The binder covers a mixed surface on its target, a bacterial toxin. Strands and loops supply nonpolar and polar side chains, and the neighbouring helices carry several lysines and arginines.

Target sequence: MPKFLWSIEKNRALKEHSDRHICFEDIVAGIDAGGLLDDIEHPNFEKYPNQRILVVAFSGYVYAVPYIQEADGSLFLKTAFPSRRLRRIYLPGEDHDEET

The starting design is an 88-residue minibinder: HDYLKELGIDSADDFKIYLYLQLLQVMDDNPNASKKEVKKKFAKKMAKKFPGQISEEDWLELLGDKDSTTSEESEVKDFLKKNGIKVQ

Modelled complex:
């Protein structure tokens, strides 16, 4: 596995204030459990060629995880937020009334 | 209320990714809709997600008449500032 890096302050904010209390340790645990579903281009790839988005399953949700690819091969995780669209694509047949 | 903090978003760049995914969802849900109809449905959807903070009309102004499916990071940052939302 690549080395994952993140801001300690950002991780605390995610734990304390995000809707599902997701944190980067959860994202890594999801990846370790085989929940890395995809690694997709940033929507503005031409402007941000070293930024990409991990698609990670964890605890019944699918998260978009924007990251910066470092020169040494490390992945700096910027944030994690749930995505209903990615969930529908990667976990087909599940449909929920809740929006994310 | 801090809706972006609940989403785990504190930068315009990351918010742009979120908006892009939301716009794609509207397009997927409405495959026969015109670009104008998609923009209207998107604006309604987003107004519900930011109740009392950013109106449907404000969301329509962000999208404008451009053909782009995503706004530039600077446009998103200016939009958030205009609506009193701090991001990095």

None of these binders has been made or tested, so every structure and binding effect is a prediction. Each trial changes the parent, meaning the best design so far, and is judged against it.

## Trial 1: D10Q

Binder D10 lies in a loop, and its contacts are unknown because the starting design has no reliable placement on the target. D10Q is predicted to make the binder inferior to the parent. The variant cannot be placed reliably either, so no contact explains the result.

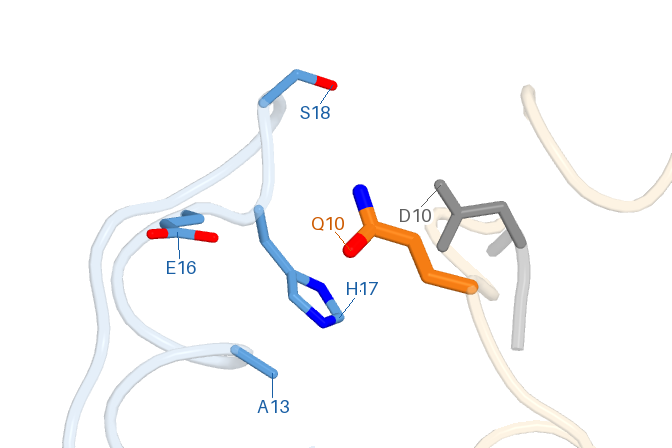
D10Q near target A13, E16, H17 and S18, with the old binder laid onto the new pose, the old side chain gray, the new one orange and target residues blue. The close-ups each come from a single predicted structure, whose polar contacts are dashed; the text counts only contacts that most of the models share.

## Trial 2: D13N

Binder D13, in helix 2, likewise has no assignable partners. The D13N mutant is expected to bind far more avidly, and it becomes the parent. N13 hydrogen-bonds to target H42 and Q51 and rests against Y48. An amide can donate hydrogen bonds as well as accept them, which probably suits this site better than a charged carboxylate.

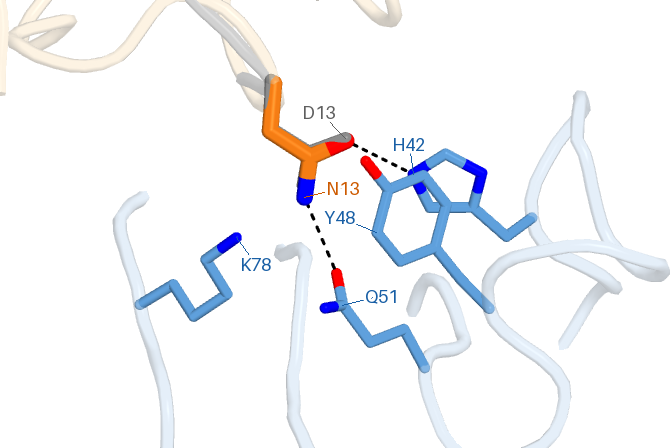
D13N with target H42, Y48, Q51 and K78.

## Trial 3: N13Q

N13Q lengthens the binder side chain that meets target H42, Q51 and Y48. The modelled complex is far weaker than the parent's. No dependable binding geometry remains, suggesting that one extra methylene carries the amide out of register with its partners.

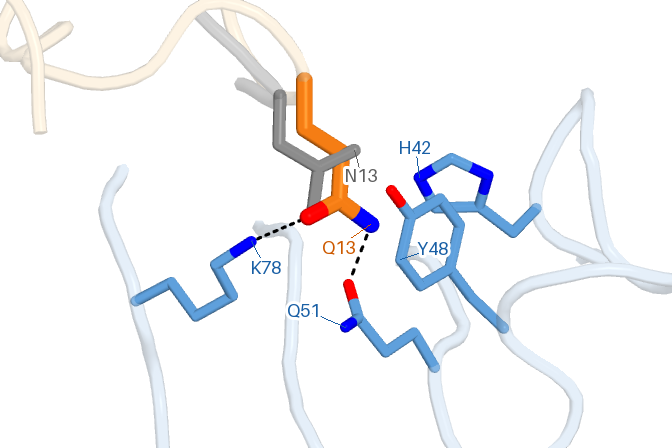
N13Q beside target H42, Y48, Q51 and K78.

## Trial 4: Q25N

Binder Q25, farther along helix 2, lies against target R85. Q25N is predicted to lower affinity sharply. The binder loses its defined position, perhaps because the shorter, neutral side chain gives up that contact and offers nothing in exchange.

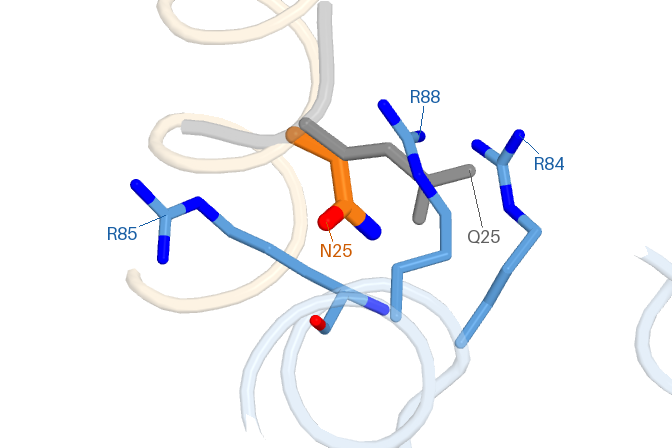
Q25N with target R84, R85 and R88.

## Trial 5: D10E and L24P

In the parent, D10 forms a salt bridge with target K10, and L24 in helix 2 touches target R85. With both changes, computed affinity falls far below the parent's. The variant has no trustworthy placement. Proline lacks a backbone NH and may disrupt the helix, but its effect cannot be separated from that of D10E.

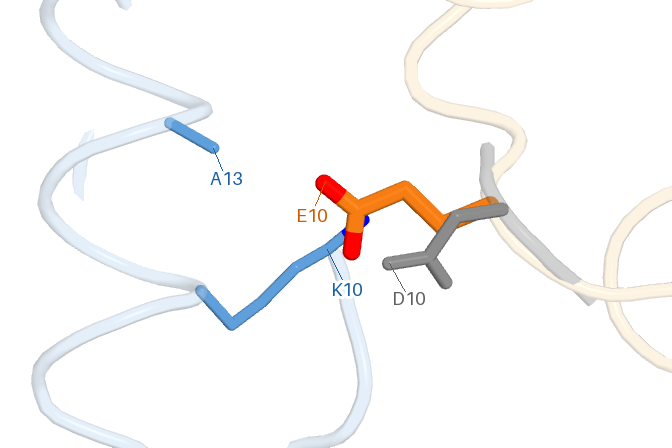
D10E near target K10 and A13, with the variant laid onto the parent's pose.

## Trial 6: E73D

Binder E73, in helix 5, hydrogen-bonds to target Y48. With E73D, the binder's predicted hold loosens. D73 keeps that bond and adds a salt bridge to target K47, so the contacts do not explain the loss. An extra ion pair is no guarantee of improvement.

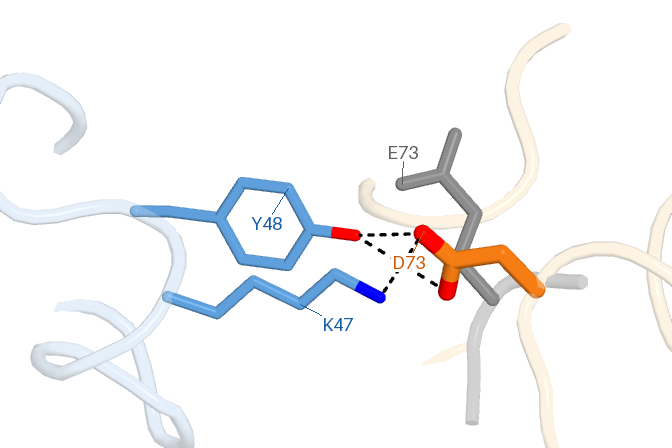
E73D with target K47 and Y48.

## Trial 7: K5Q and N13I

Binder K5, in helix 1, leans on target H17, while N13 bonds to target H42 and Q51. Together, the changes are predicted to give a poorer binder than the parent. Q5 still meets H17, I13 touches target H42 and Y48, and binder E6 gains contact with target D19. Isoleucine cannot replace the amide's hydrogen bonds, a likely cost, although neither change is tested alone.

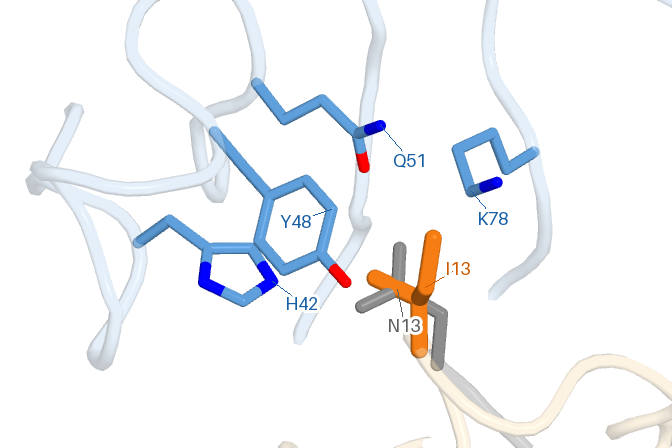
N13I among target H42, Y48, Q51 and K78.

## Trial 8: K16A

Binder K16, in helix 2, only grazes target N44. The K16A mutant is expected to bind far more avidly, and it is carried forward. A16 has no lasting target contact, and binder I17 loses its contact with target F81, so the contacts leave the gain unexplained. Alanine may stabilize the helix, or removing a positive charge may ease approach to a surface rich in basic residues.

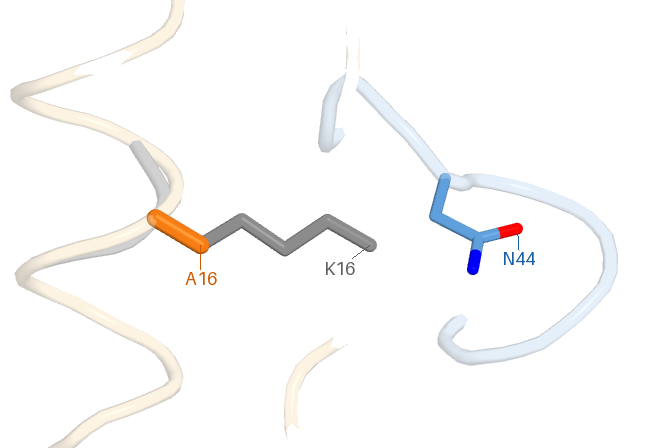
K16A beside target N44.

## Trial 9: T70I

Binder T70 sits in a loop against target P43. The T70I complex is modelled as about as tight as the parent's, and the parent stays. I70 has no persistent partner, which suggests that this contact contributes little.

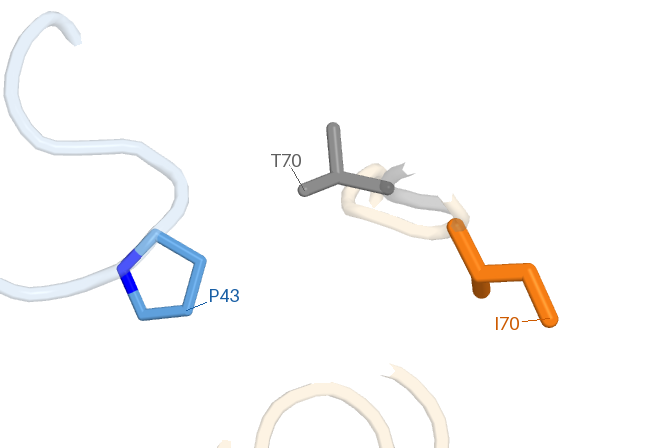
T70I beside target P43.

## Trial 10: Y18H

Binder Y18, in helix 2, lies against target F81. Y18H is predicted to roughly preserve affinity and is not adopted. H18 meets the same phenylalanine, so a smaller aromatic ring appears sufficient.

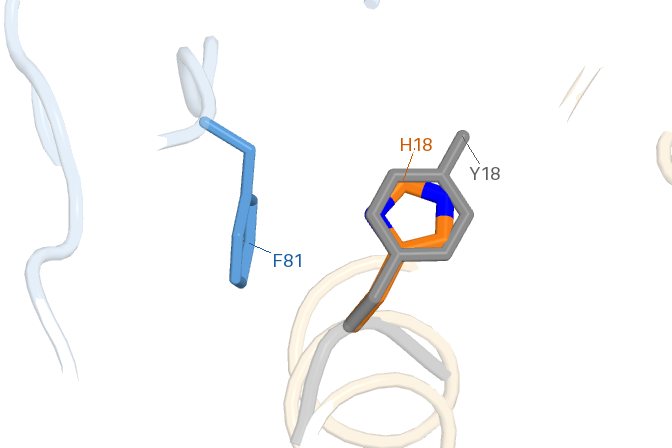
Y18H with target F81.

## Trial 11: L21Q

Binder L21, in helix 2, nestles against target F81 and L86. With L21Q, computed affinity drops steeply. No reliable complex emerges, probably because a polar amide pays to shed water on this nonpolar patch and gains little in return.

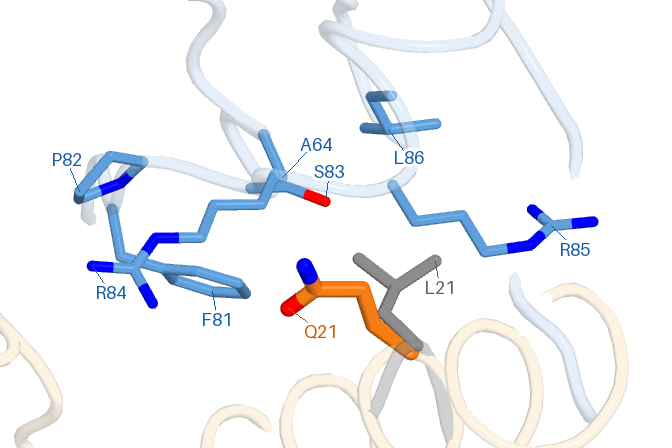
L21Q near target A64, F81, R85 and L86, with the variant laid onto the parent's pose.

## Trial 12: D14N and D29V

Both binder aspartates belong to helix 2. D14 pairs with target K78 and also touches P66 and T79, while D29 pairs with target R88. With both replaced, the predicted hold loosens greatly. The binder's placement becomes uncertain. Removing two salt bridges is a plausible cause, but the share of each change is unknown.

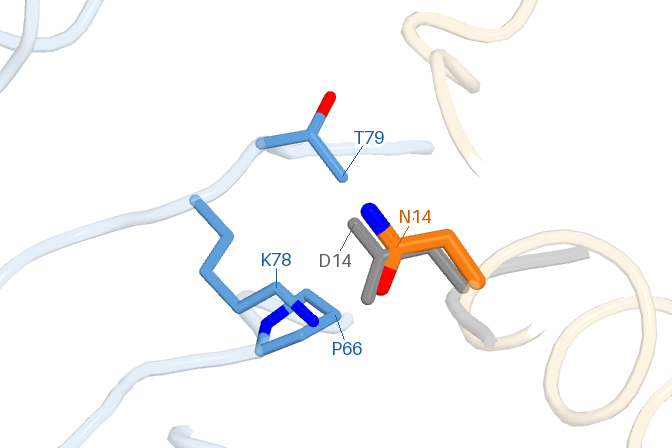
D14N near target P66, K78 and T79, with the variant laid onto the parent's pose.

## Trial 13: Q25E and S71F

Binder Q25 touches target R85 and hydrogen-bonds to its backbone, whereas the binder's loop residue S71 has no regular partner. These changes are predicted to make the binder superior to the parent, and both are kept. E25 lies against target R84 and R85 and forms a salt bridge with R84, which binder D29 now also pairs with. F71 bonds through its backbone to target N44. Better charge pairing may account for the gain, though either change could contribute.

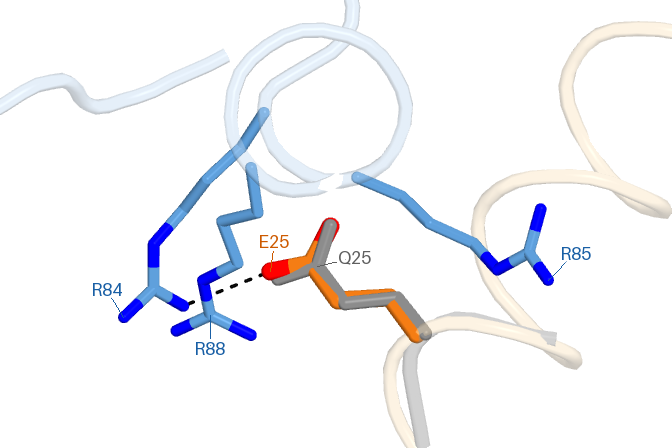
Q25E with target R84, R85 and R88.

## Trial 14: I17D

In the current parent, I17 of helix 2 touches target H42, P43, I53, P66 and F81. The I17D mutant is expected to bind far less avidly. D17 hydrogen-bonds to target H42, still touches P66 and pairs with K78, but leaves the other three. Binder N13 trades its bonds to target H42 and Q51 for one to K78, and the contacts of binder D14 and D28 also shift. The new polar contacts apparently cannot repay the lost nonpolar packing.

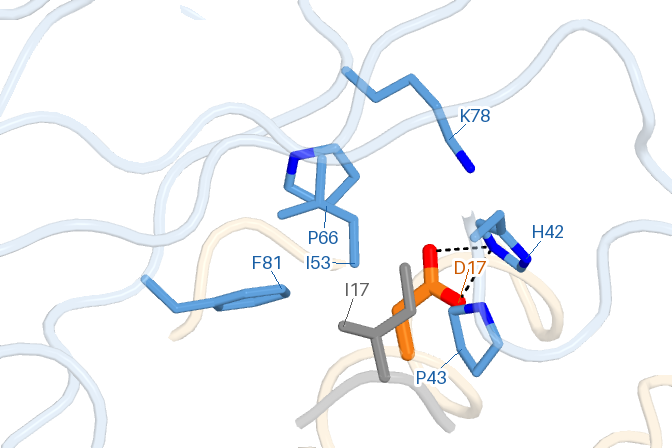
I17D among target H42, P43, I53, P66, K78 and F81.

## Trial 15: E25D

Binder E25 touches target R84 and R85, forming a salt bridge with the former. The E25D complex is computed to be about as tight as the parent's, so E25 stays. D25 retains those contacts, and both it and binder D28 pair with target R88, while binder K45 comes near the like charge of R84. Shortening is tolerated here, unlike in Q25N on an earlier parent, perhaps because a charged group can attract several arginines.

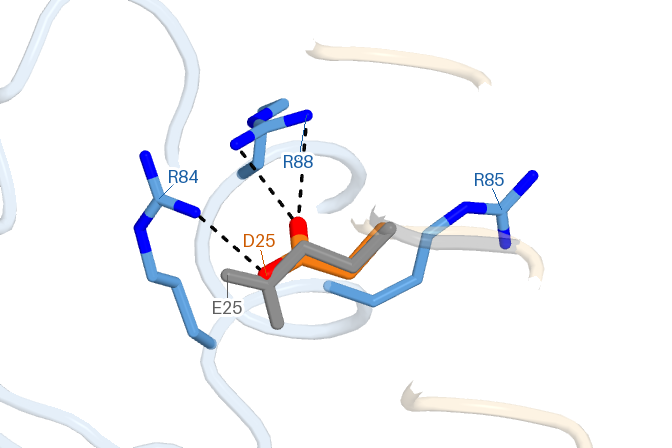
E25D with target R84, R85 and R88.

## Trial 16: E72A

Binder E72, in a loop, forms a salt bridge with target K47. With E72A, the predicted hold is essentially unchanged, and the parent is retained. A72 just brushes target N44, binder E73 settles against target Y48, and binder K45 approaches target R84. The lost bridge seems either minor or compensated.

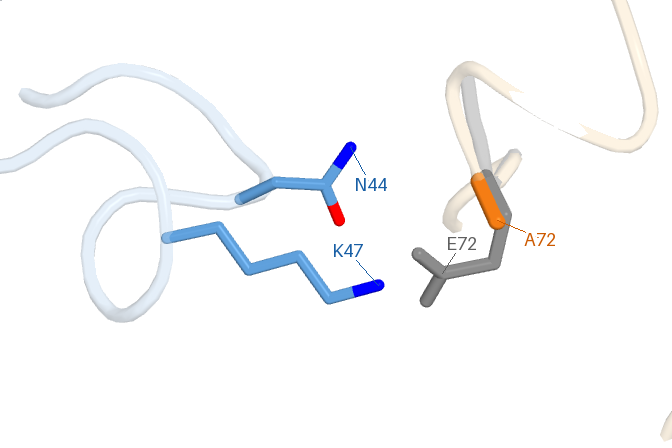
E72A with target N44 and K47.

## Trial 17: E6H

Binder E6, in helix 1, shares a backbone-to-backbone hydrogen bond with target D19. E6H is predicted to leave the binder on par with the parent and is not kept. H6 preserves that bond, rests on D19, and adds hydrogen bonds to it and to the backbone of target H17. These may merely replace bonds to water.

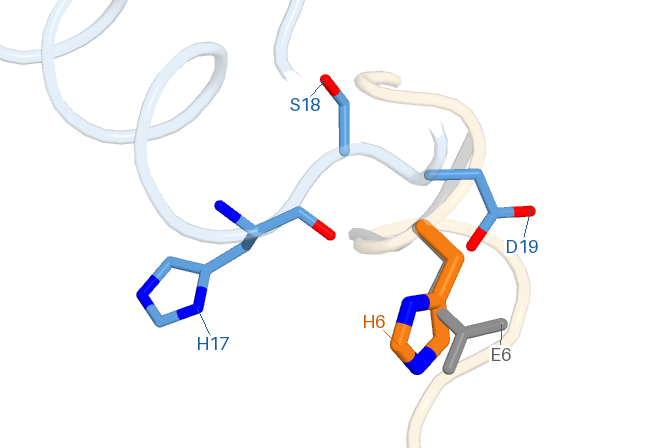
E6H beside target H17, S18 and D19.

## Trial 18: E25D and T70V

Binder E25 meets target R84 and R85, and T70 touches target P43. The double mutant is expected to bind much as the parent does, and the parent stands. D25 again adds a bridge to target R88, and V70 touches target P43 and N44. Elsewhere, binder Q22 and E72 gain hydrogen bonds, N13 and F71 lose others, and K45 nears target R84. The gains and losses plausibly cancel.

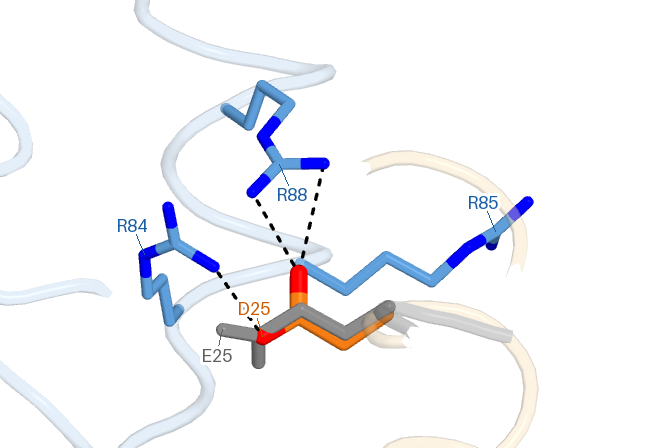
E25D in the double mutant, with target R84, R85 and R88.

## What this target wants

The best design of the series comes from trial 13 and carries D13N, K16A, Q25E and S71F: HDYLKELGIDSANDFAIYLYLQLLEVMDDNPNASKKEVKKKFAKKMAKKFPGQISEEDWLELLGDKDSTTFEESEVKDFLKKNGIKVQ

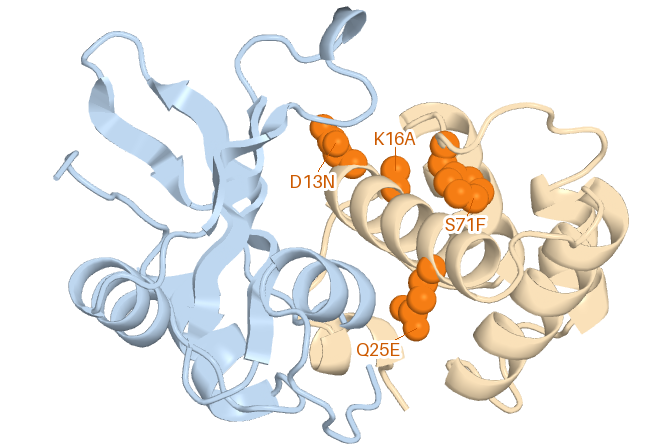
The whole final complex, with the target pale blue, the binder pale orange and side chains that differ from the start as orange spheres.

This design has a confidently modelled interface and is predicted to bind far better than the start. Binder helix 2 carries most of the contact. The predictions favor nonpolar side chains at binder positions 17 and 21, against the patch around target F81, with either tyrosine or histidine at 18. They favor asparagine at 13, facing target H42 and Q51, and alanine over lysine at 16.

Around this core, the favored designs set acids against the target's basic residues: binder D10 at K10, D14 at K78, and D28, D29 and either acid at 25 along R84, R85 and R88. Binder positions 6, 70 and 72 tolerate the changes tried, whereas 73 does better with glutamate than aspartate.

The predictions argue against polar groups in the nonpolar core, a longer amide at 13 and a short neutral one at 25. On the less direct evidence of paired changes, they also disfavor proline within helix 2 and removal of the acids at 14 and 29.